# Reading the interface between a minibinder and a fungal Prp3 domain protein

The surface covered by this binder was a methionine-rich patch bordered by lysines and arginines, with an aspartate at one edge and a run of aromatic and aliphatic side chains toward the C-terminus. It belongs to the small nuclear ribonucleoprotein Prp3 C-terminal domain-containing protein from Agaricales. The 78-residue minibinder met it with its first two helices and the loop after helix 2.

Target sequence: MSGPQLFLALARMHHISNPPKFRRLKRFATQANVSGFVKTGKPGVLVFEGEQASIKRFLGNVRGLRYLDFHHVDTKPMPVSQTRRLAGAKNGLQELKDMSELVNVTECIGEKGWFRVQMGMSKGEGFIQKICVENMHYLPNRTKNSRQCDT

Starting binder: SPQEEEDQEQVDMLYELAVEEMEEIRRALGVGSLSERQVFALLKELFGDFISERVIRKLTRRVARELARRHRERLRAQ

Predicted starting complex, target first:
């Protein structure tokens, strides 16, 4: 191993809406040296990366905040020599307002499938592609594009 | 009841993600909308190993309502 092992982590909680608590959450991320995103609202969702010790320190501090239903969902190692890719590798958490933005950032780093599975889907991104190719009966297709003479 | 509360918590946890997933599928299929029946079938495929069919039915109603709302909004913007 030529450098520190990078890890990618996912955590969630019932709701992120309390401004003083949220400021402490962000401060803990900066202090622990993790980079990533936090989707506020219901549910609150964190996607972040860092060295194993950084992840561990951050999660330990966040549990102290007592967010309802806080759950560390998964932490996985990244490929050897992988460098930080979230939030421009800037130390700390960047806030996102909705799930669409969070899904987009996971897609940008190629982790959309992992994110979907860890959030409770039985299948990853490949399932959607298979549906599009193989399962045309889901289409509401009553168009007249069969040879009706179109005028 | 404790069961209804747990069911509602699961719906609340999954709602936003399910909406975005259905929009992704809708766009990939090239259609303007998905019916409630289609949403149910898709959510059952995606979450069926994770949550009960009872929860899937509750989730389906909320998701389909939001998808219909977004569909109307798209039509207005044209």
């Amino acid at each position: 191993m030529s450098g520190p092992q990078l890890f990618l982590a996912l955590a969630r909680m019932h709701h992120i809406s309390n401004p003083p608590k949220f400021r402490r959450l962000k401060r803990f991320a900066t202090q622990a040296n993790v980079s990533g995103f936090v989707k506020t609202g219901k549910p609150g969702v964190l996607v972040f990366e860092g060295e194993q010790a950084s992840i561990k320190r951050f999660l330990g501090n966040v549990r102290g905040l007592r967010y309802l239903d806080f759950h560390h969902v998964d932490t996985k190692p990244m490929p050897v020599s992988q460098t930080r890719r979230l939030a421009g590798a800037k130390n700390g958490l960047q806030e996102l307002k909705d799930m669409s933005e969070l899904v987009n950032v996971t897609e940008c780093i190629g982790e959309k499938g992992w994110f979907r599975v860890q959030m409770g889907m039985s299948k990853g991104e490949g399932f959607i592609q298979k549906i599009c190719v193989e399962n045309m009966h889901y289409l509401p297709n009553r168009t007249k594009n069969s040879r009706q003479c179109d005028t | 009841s404790p069961q209804e509360e747990e069911d509602q918590e699961q719906v609340d946890m999954l709602y936003e993600l399910a909406v975005e997933e259905m929009e992704e599928i809708r766009r990939a299929l090239g259609v303007g909308s998905l019916s409630e029946r289609q949403v149910f079938a898709l959510l059952k495929e995606l979450f069926g190993d994770f949550i009960s069919e009872r929860v899937i039915r509750k989730l389906t109603r909320r998701v389909a309502r939001e998808l219909a709302r977004r569909h109307r909004e798209r039509l207005r913007a044209q």

All structures here were generated by modelling, and the effects on binding were predicted from them rather than measured. Each candidate carried one binder mutation and was compared with the reference, meaning the best design up to that point.

## 1. E9H

E9H was evaluated for its effect on binding, and the prediction was neutral. On binder helix 1, E9 sat close to the like-charged target D69. Histidine removed that pairing but only grazed target H14, so relieving the repulsion was apparently not enough. The starting design remained the reference.

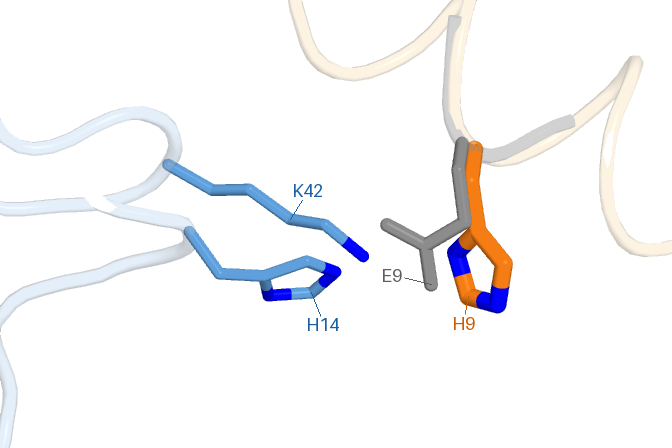
E9H near target H14 and K42, with the old binder laid onto the new pose, the old side chain in gray, the new one in orange and target residues in blue. Each close-up shows one of several predicted models, with close polar atoms joined by dashes; only those that persist from model to model count as bonds in the text.

## 2. V31K

The binder bearing V31K was predicted to engage the target about as tightly as the reference. V31, in the loop between the first two helices, only brushed target L139, and lysine found no lasting partner. There was probably little to lose here, and the mutation was not kept.

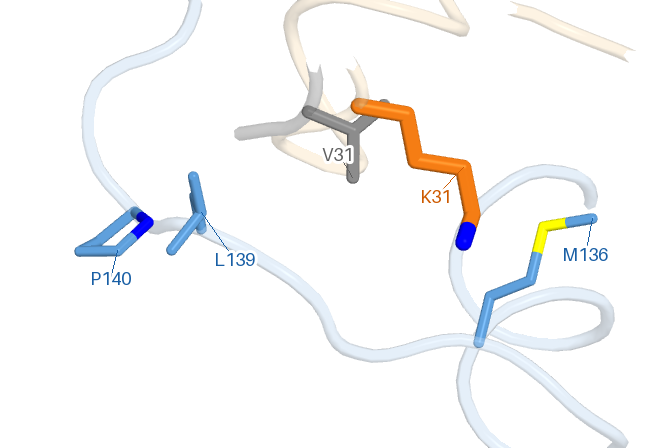
V31K beside target M136, L139 and P140.

## 3. L29P

With L29P, computed binding was about as strong as in the reference. L29, late in helix 1, rested against target C132 and L139, whereas proline held no steady contact. Proline usually disrupts helices, so the tolerance suggested that this helix end and its packing contributed little. Leucine stayed.

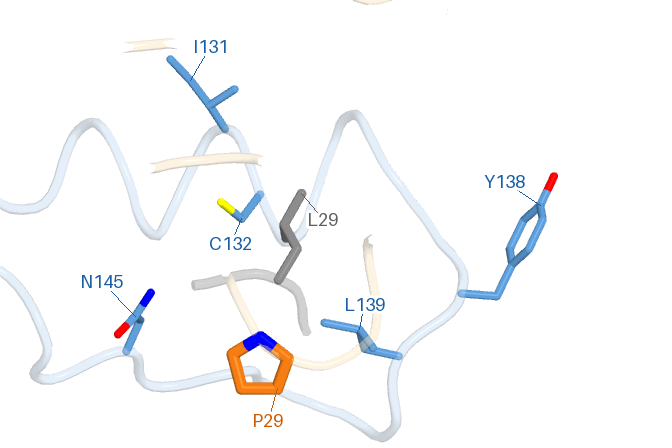
L29P with target I131, C132, Y138 and L139.

## 4. E24R

The E24R candidate looked like a far worse binder than the reference in the prediction. E24, on helix 1, formed a salt bridge with target K112 and lay against target I128. With arginine, the binder could not be placed reliably, leaving no new contacts to interpret. A positive charge facing a lysine was a plausible cause, and the mutation was dropped.

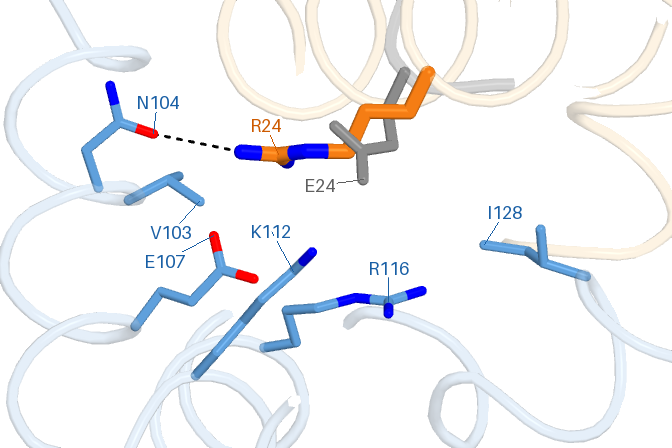
E24R among target K112, R116 and I128.

## 5. E24T

The predicted effect of E24T on binding was unfavorable. Threonine lost the salt bridge and only skimmed target K112 and I128, although binder E9 gained packing against target H14. Together with E24R, this suggested that the position needed a negative charge with enough reach to meet the lysine. Glutamate was retained.

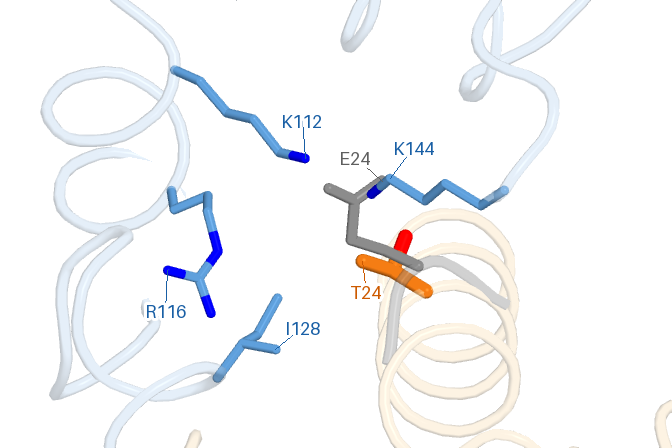
E24T with target K112, R116, I128 and K144.

## 6. L17A

The binder carrying L17A was expected to hold the target far less tightly than the reference. L17, on helix 1, nestled among target M99, M119 and M121, and the alanine version gave no trustworthy bound arrangement. A methyl group probably left too much of this hydrophobic patch unfilled. L17A was set aside.

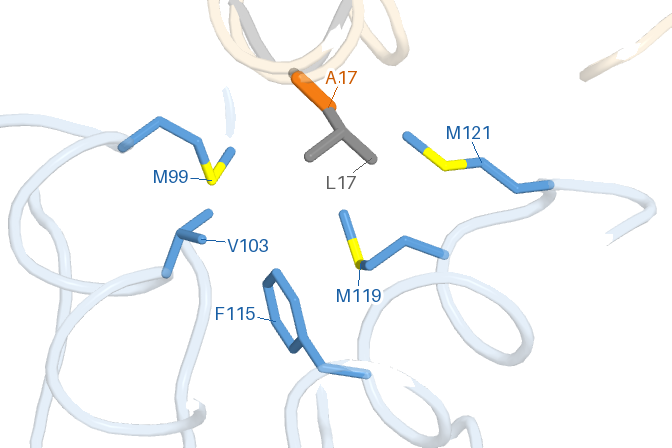
L17A laid onto the earlier design's pose, near target M99, M119 and M121.

## 7. E9R

E9R gave a binder predicted to bind more strongly than the reference. Where glutamate had faced target D69 with a like charge, arginine formed a salt bridge and also packed against target H14. Since histidine had been neutral here, the gain likely came from adding attraction as well as removing repulsion. Binder D49 lost its contact with target S122, but E9R was carried forward as the new reference.

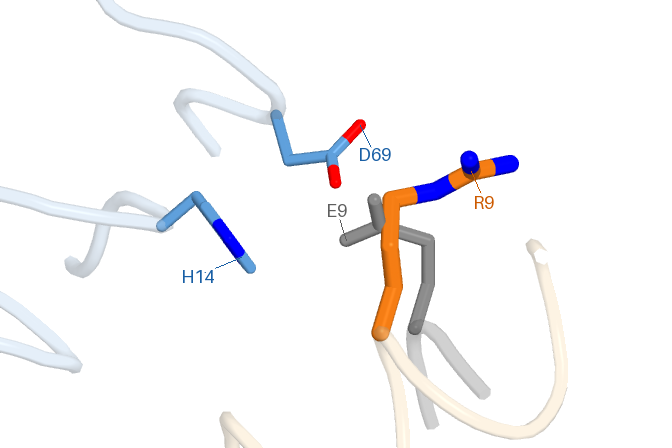
E9R next to target H14 and D69.

## 8. L17F

In the model, L17F looked like a worse binder than the reference. Phenylalanine kept leucine's contacts with target M99, M119 and M121 and also reached target V103, F115 and R116. Other contacts appeared too, including a hydrogen bond from binder D12 to target H14.

The added contacts did not explain the loss. Read alongside L17A, the result suggested a site that suited leucine's size and shape better than a small group or a rigid ring. Leucine was kept.

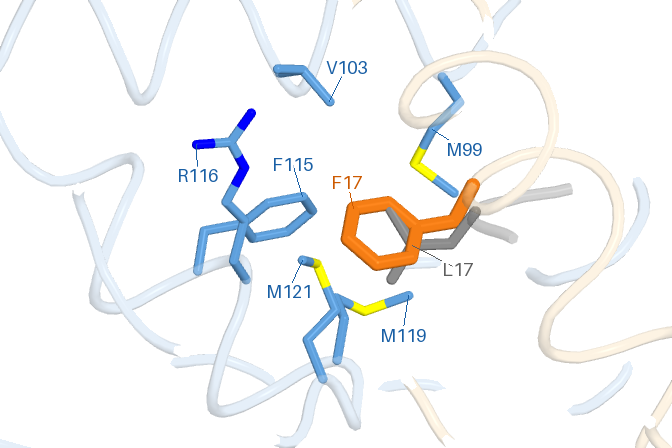
L17F among target M99, V103, F115, R116, M119 and M121.

## 9. E21I

E21I was assessed next, and the predicted effect on binding was strongly unfavorable. E21, on helix 1, made a salt bridge with target R116 while lying against that residue and target M121. The isoleucine candidate had no dependable pose. Losing the charge pair was the likely problem, since a branched hydrocarbon cannot offer arginine an equivalent partner. The reference stood.

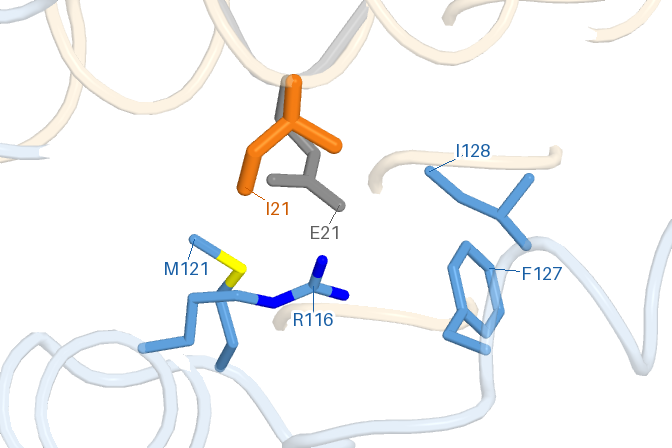
E21I laid onto the earlier design's pose, with target R116, M121, F127 and I128.

## 10. F50S

The binder bearing F50S was predicted to engage the target more tightly than the reference. F50, in the loop after helix 2, had lain across target G120, M121 and S122. Serine touched only G120 but hydrogen-bonded to its backbone, and binder D12 gained a hydrogen bond to target H14. A small polar group may have suited this stretch of target backbone better than an aromatic ring. F50S joined E9R in the reference.

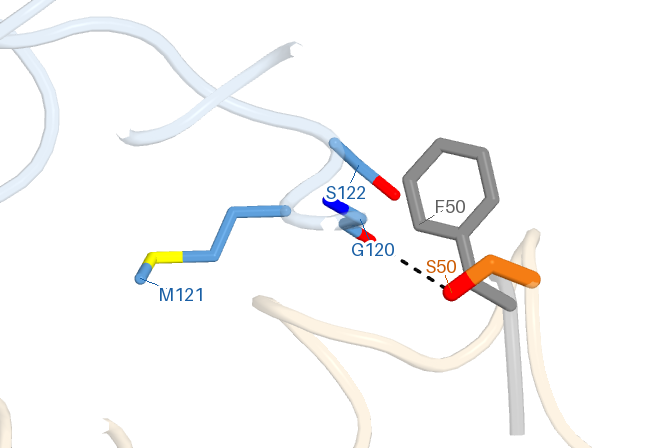
F50S against target G120, M121 and S122.

## 11. E16M

With E16M, modelled binding was weaker than in the reference. E16, on helix 1, paired with target K39, hydrogen-bonded to the backbone of target M99 and packed against that residue. Methionine preserved only the packing, while binder D49 regained contact with target S122. The carboxylate's polar interactions appeared to matter even beside a hydrophobic patch, and glutamate stayed.

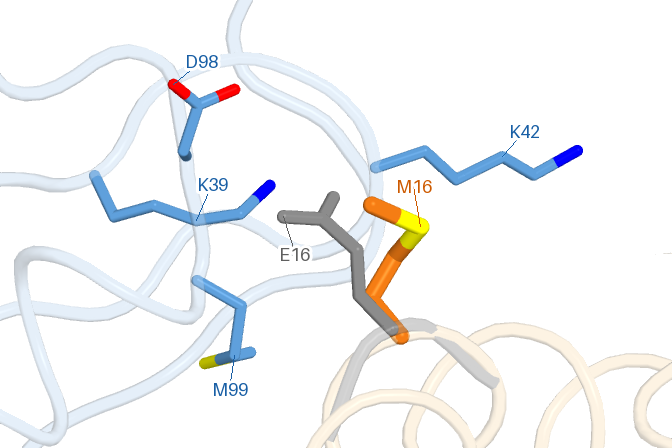
E16M near target K39, K42, D98 and M99.

## 12. L46E

The L46E candidate came out as a worse predicted binder than the reference. L46, on helix 2, touched target M121 and F127, while its backbone hydrogen-bonded to target S122. Glutamate kept the backbone bonds and the F127 contact but lost M121. Neighboring binder E45 gained a salt bridge with target K130 and packing against target K123. The cost of placing a charge against nonpolar side chains probably outweighed those gains, and L46E was dropped.

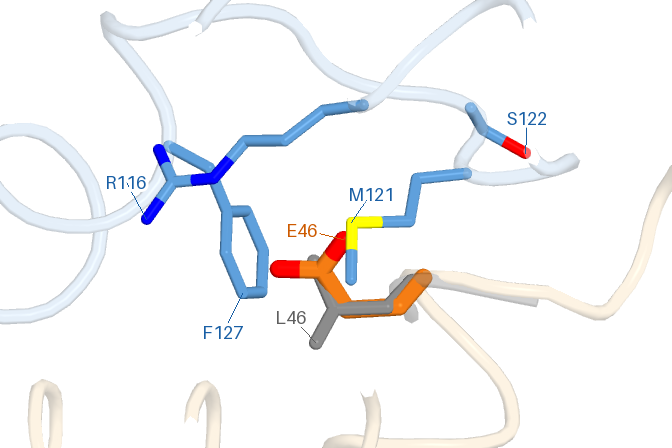
L46E with target R116, M121, S122 and F127.

## 13. R9Y

For R9Y, the computed verdict on binding was strongly unfavorable. Tyrosine lay against target H14 and D69 but could not replace arginine's salt bridge. The hydrogen bond from binder D12 to target H14 also disappeared, as did the packing of binder S50 against target G120. Across the residues tried at position 9, a positive charge able to reach the aspartate seemed to be the useful feature. Arginine was retained.

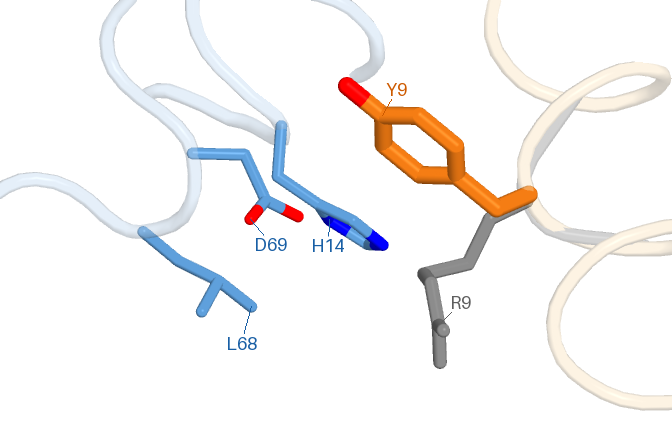
R9Y beside target H14, L68 and D69.

## 14. E20V

The binder carrying E20V was expected to grip the target more tightly than the reference. In that reference, E20 on helix 1 touched only target S100, whereas valine covered both target M99 and S100. Binder E45 also gained a backbone hydrogen bond to target S122 and packing against target I131.

Unlike binder E16, E21 and E24, this glutamate had no salt bridge to lose, so a compact nonpolar group was plausibly a better neighbor for the methionine. E20V was carried forward with E9R and F50S.

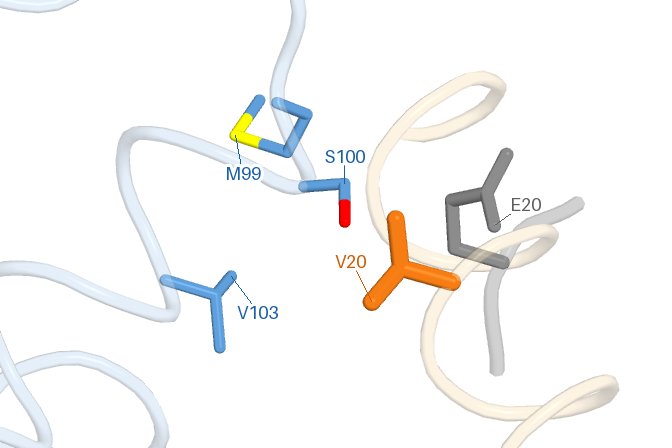
E20V with target M99, S100 and V103.

## 15. L46D

L46D produced a binder predicted to bind more weakly than the reference. Aspartate kept leucine's contacts with target S122 and F127, touched target M121 and added a hydrogen bond to the S122 backbone. Elsewhere, binder L29 lost target C132 and binder E45 lost target I131. As with L46E, drawing a carboxylate out of water beside nonpolar residues may have cost more than it returned. Leucine stayed.

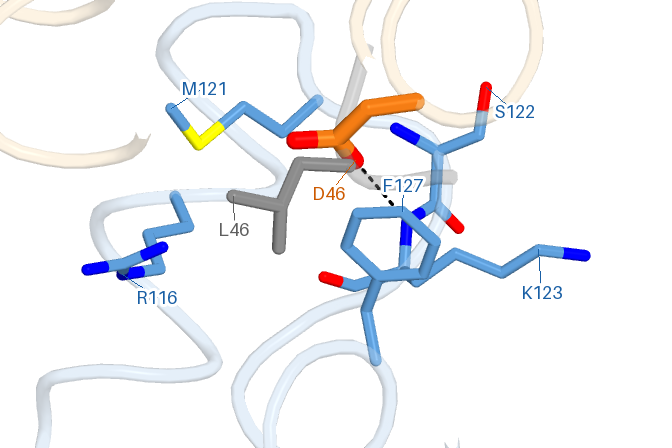
L46D among target M121, S122, K123 and F127.

## 16. L46V

In the prediction, L46V looked like neither a better nor a worse binder than the reference. Valine preserved the backbone bonds to target S122 and the packing against target F127, and added target M121, while binder S50 lost its packing against target G120. This fitted a position that favored nonpolar residues over acidic ones, with some latitude in size. The mutation was not adopted.

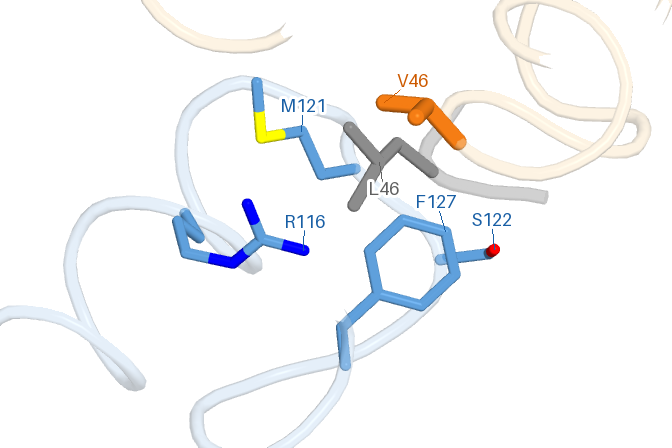
L46V near target R116, M121, S122 and F127.

## 17. M13W

M13W was evaluated for its effect on binding, and the prediction was unfavorable. M13, on helix 1, rested against target R12 and P43. Tryptophan kept both and reached target M119, but binder R9 and D12 no longer packed against target H14, and binder E45 lost its backbone bond to target S122. The bulky ring may have made room for itself at the expense of other contacts. Methionine was kept.

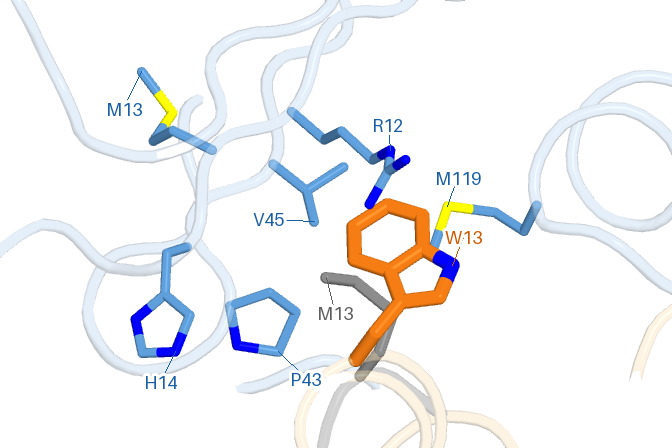
M13W among target R12, H14, P43 and M119.

## 18. E45V

The binder bearing E45V was modelled as engaging the target about as tightly as the reference. On helix 2, valine traded glutamate's contact with target I131 for one with target F127. The hydrogen bond to target S122 came from the binder's backbone and survived, which may explain why the side chain mattered little. The reference was unchanged.

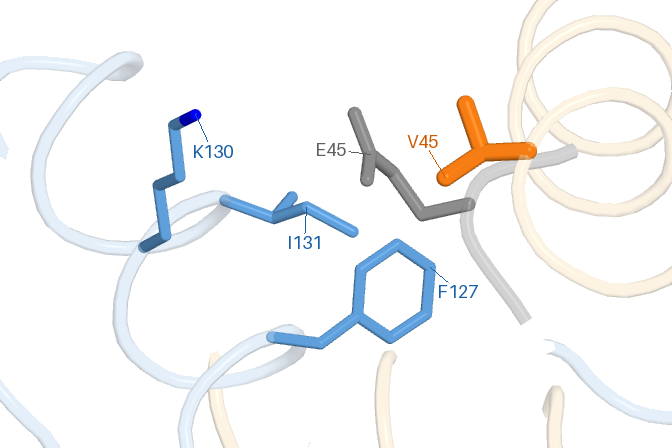
E45V beside target F127, K130 and I131.

## 19. V31L

With V31L, predicted binding was about as strong as in the reference. Neither valine nor leucine held a persistent target contact from this loop. Binder L29 lost target C132 and binder E45 lost target I131, without apparent cost. As with V31K, the position seemed peripheral, and valine stayed.

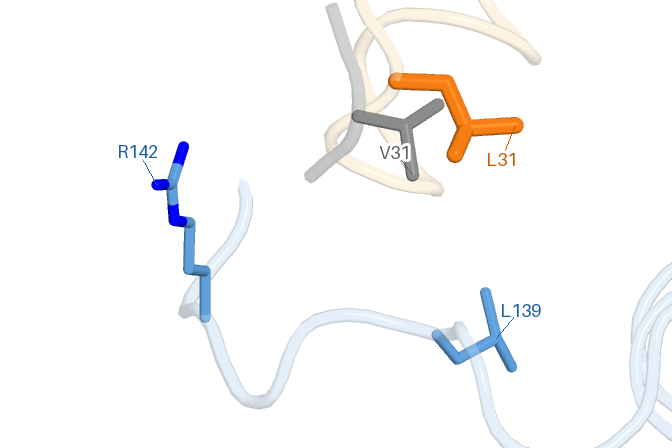
V31L near target L139 and R142.

## The final design and what the target wanted

The best design combined E9R, E20V and F50S. It was predicted to bind far better than the start, and its interface was modelled with confidence.

Final binder: SPQEEEDQRQVDMLYELAVVEMEEIRRALGVGSLSERQVFALLKELFGDSISERVIRKLTRRVARELARRHRERLRAQ

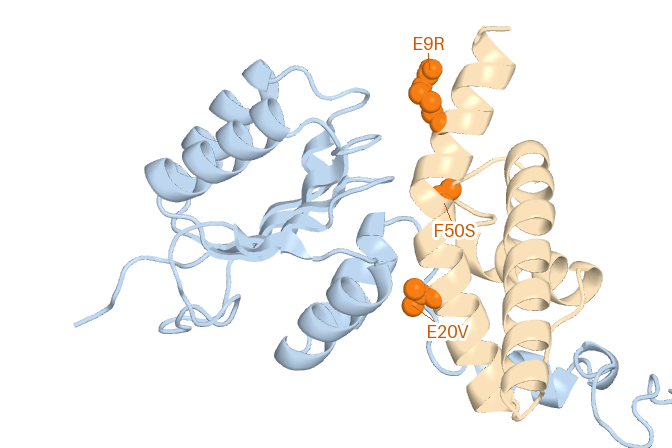
The whole final complex, with the target in pale blue, the binder in pale orange and the side chains changed by E9R, E20V and F50S as orange spheres.

The predictions favored a helix 1 with a well-fitted nonpolar center: leucine at 17 against target M99, M119 and M121, valine at 20 beside it, and methionine over tryptophan at 13. Around that center they favored matched charges, with binder R9 facing target D69, and binder E16, E21 and E24 facing target K39, R116 and K112, respectively. Beyond helix 1, they preferred a nonpolar residue at 46 against target F127 and a small hydrogen-bonding residue at 50 for the backbone of target G120. Binder positions 29, 31 and 45 tolerated the mutations tried.

The changes to avoid, according to these predictions, were breaking those salt bridges, shrinking position 17, putting large aromatics at 9, 13 or 17, and placing an acid at 46.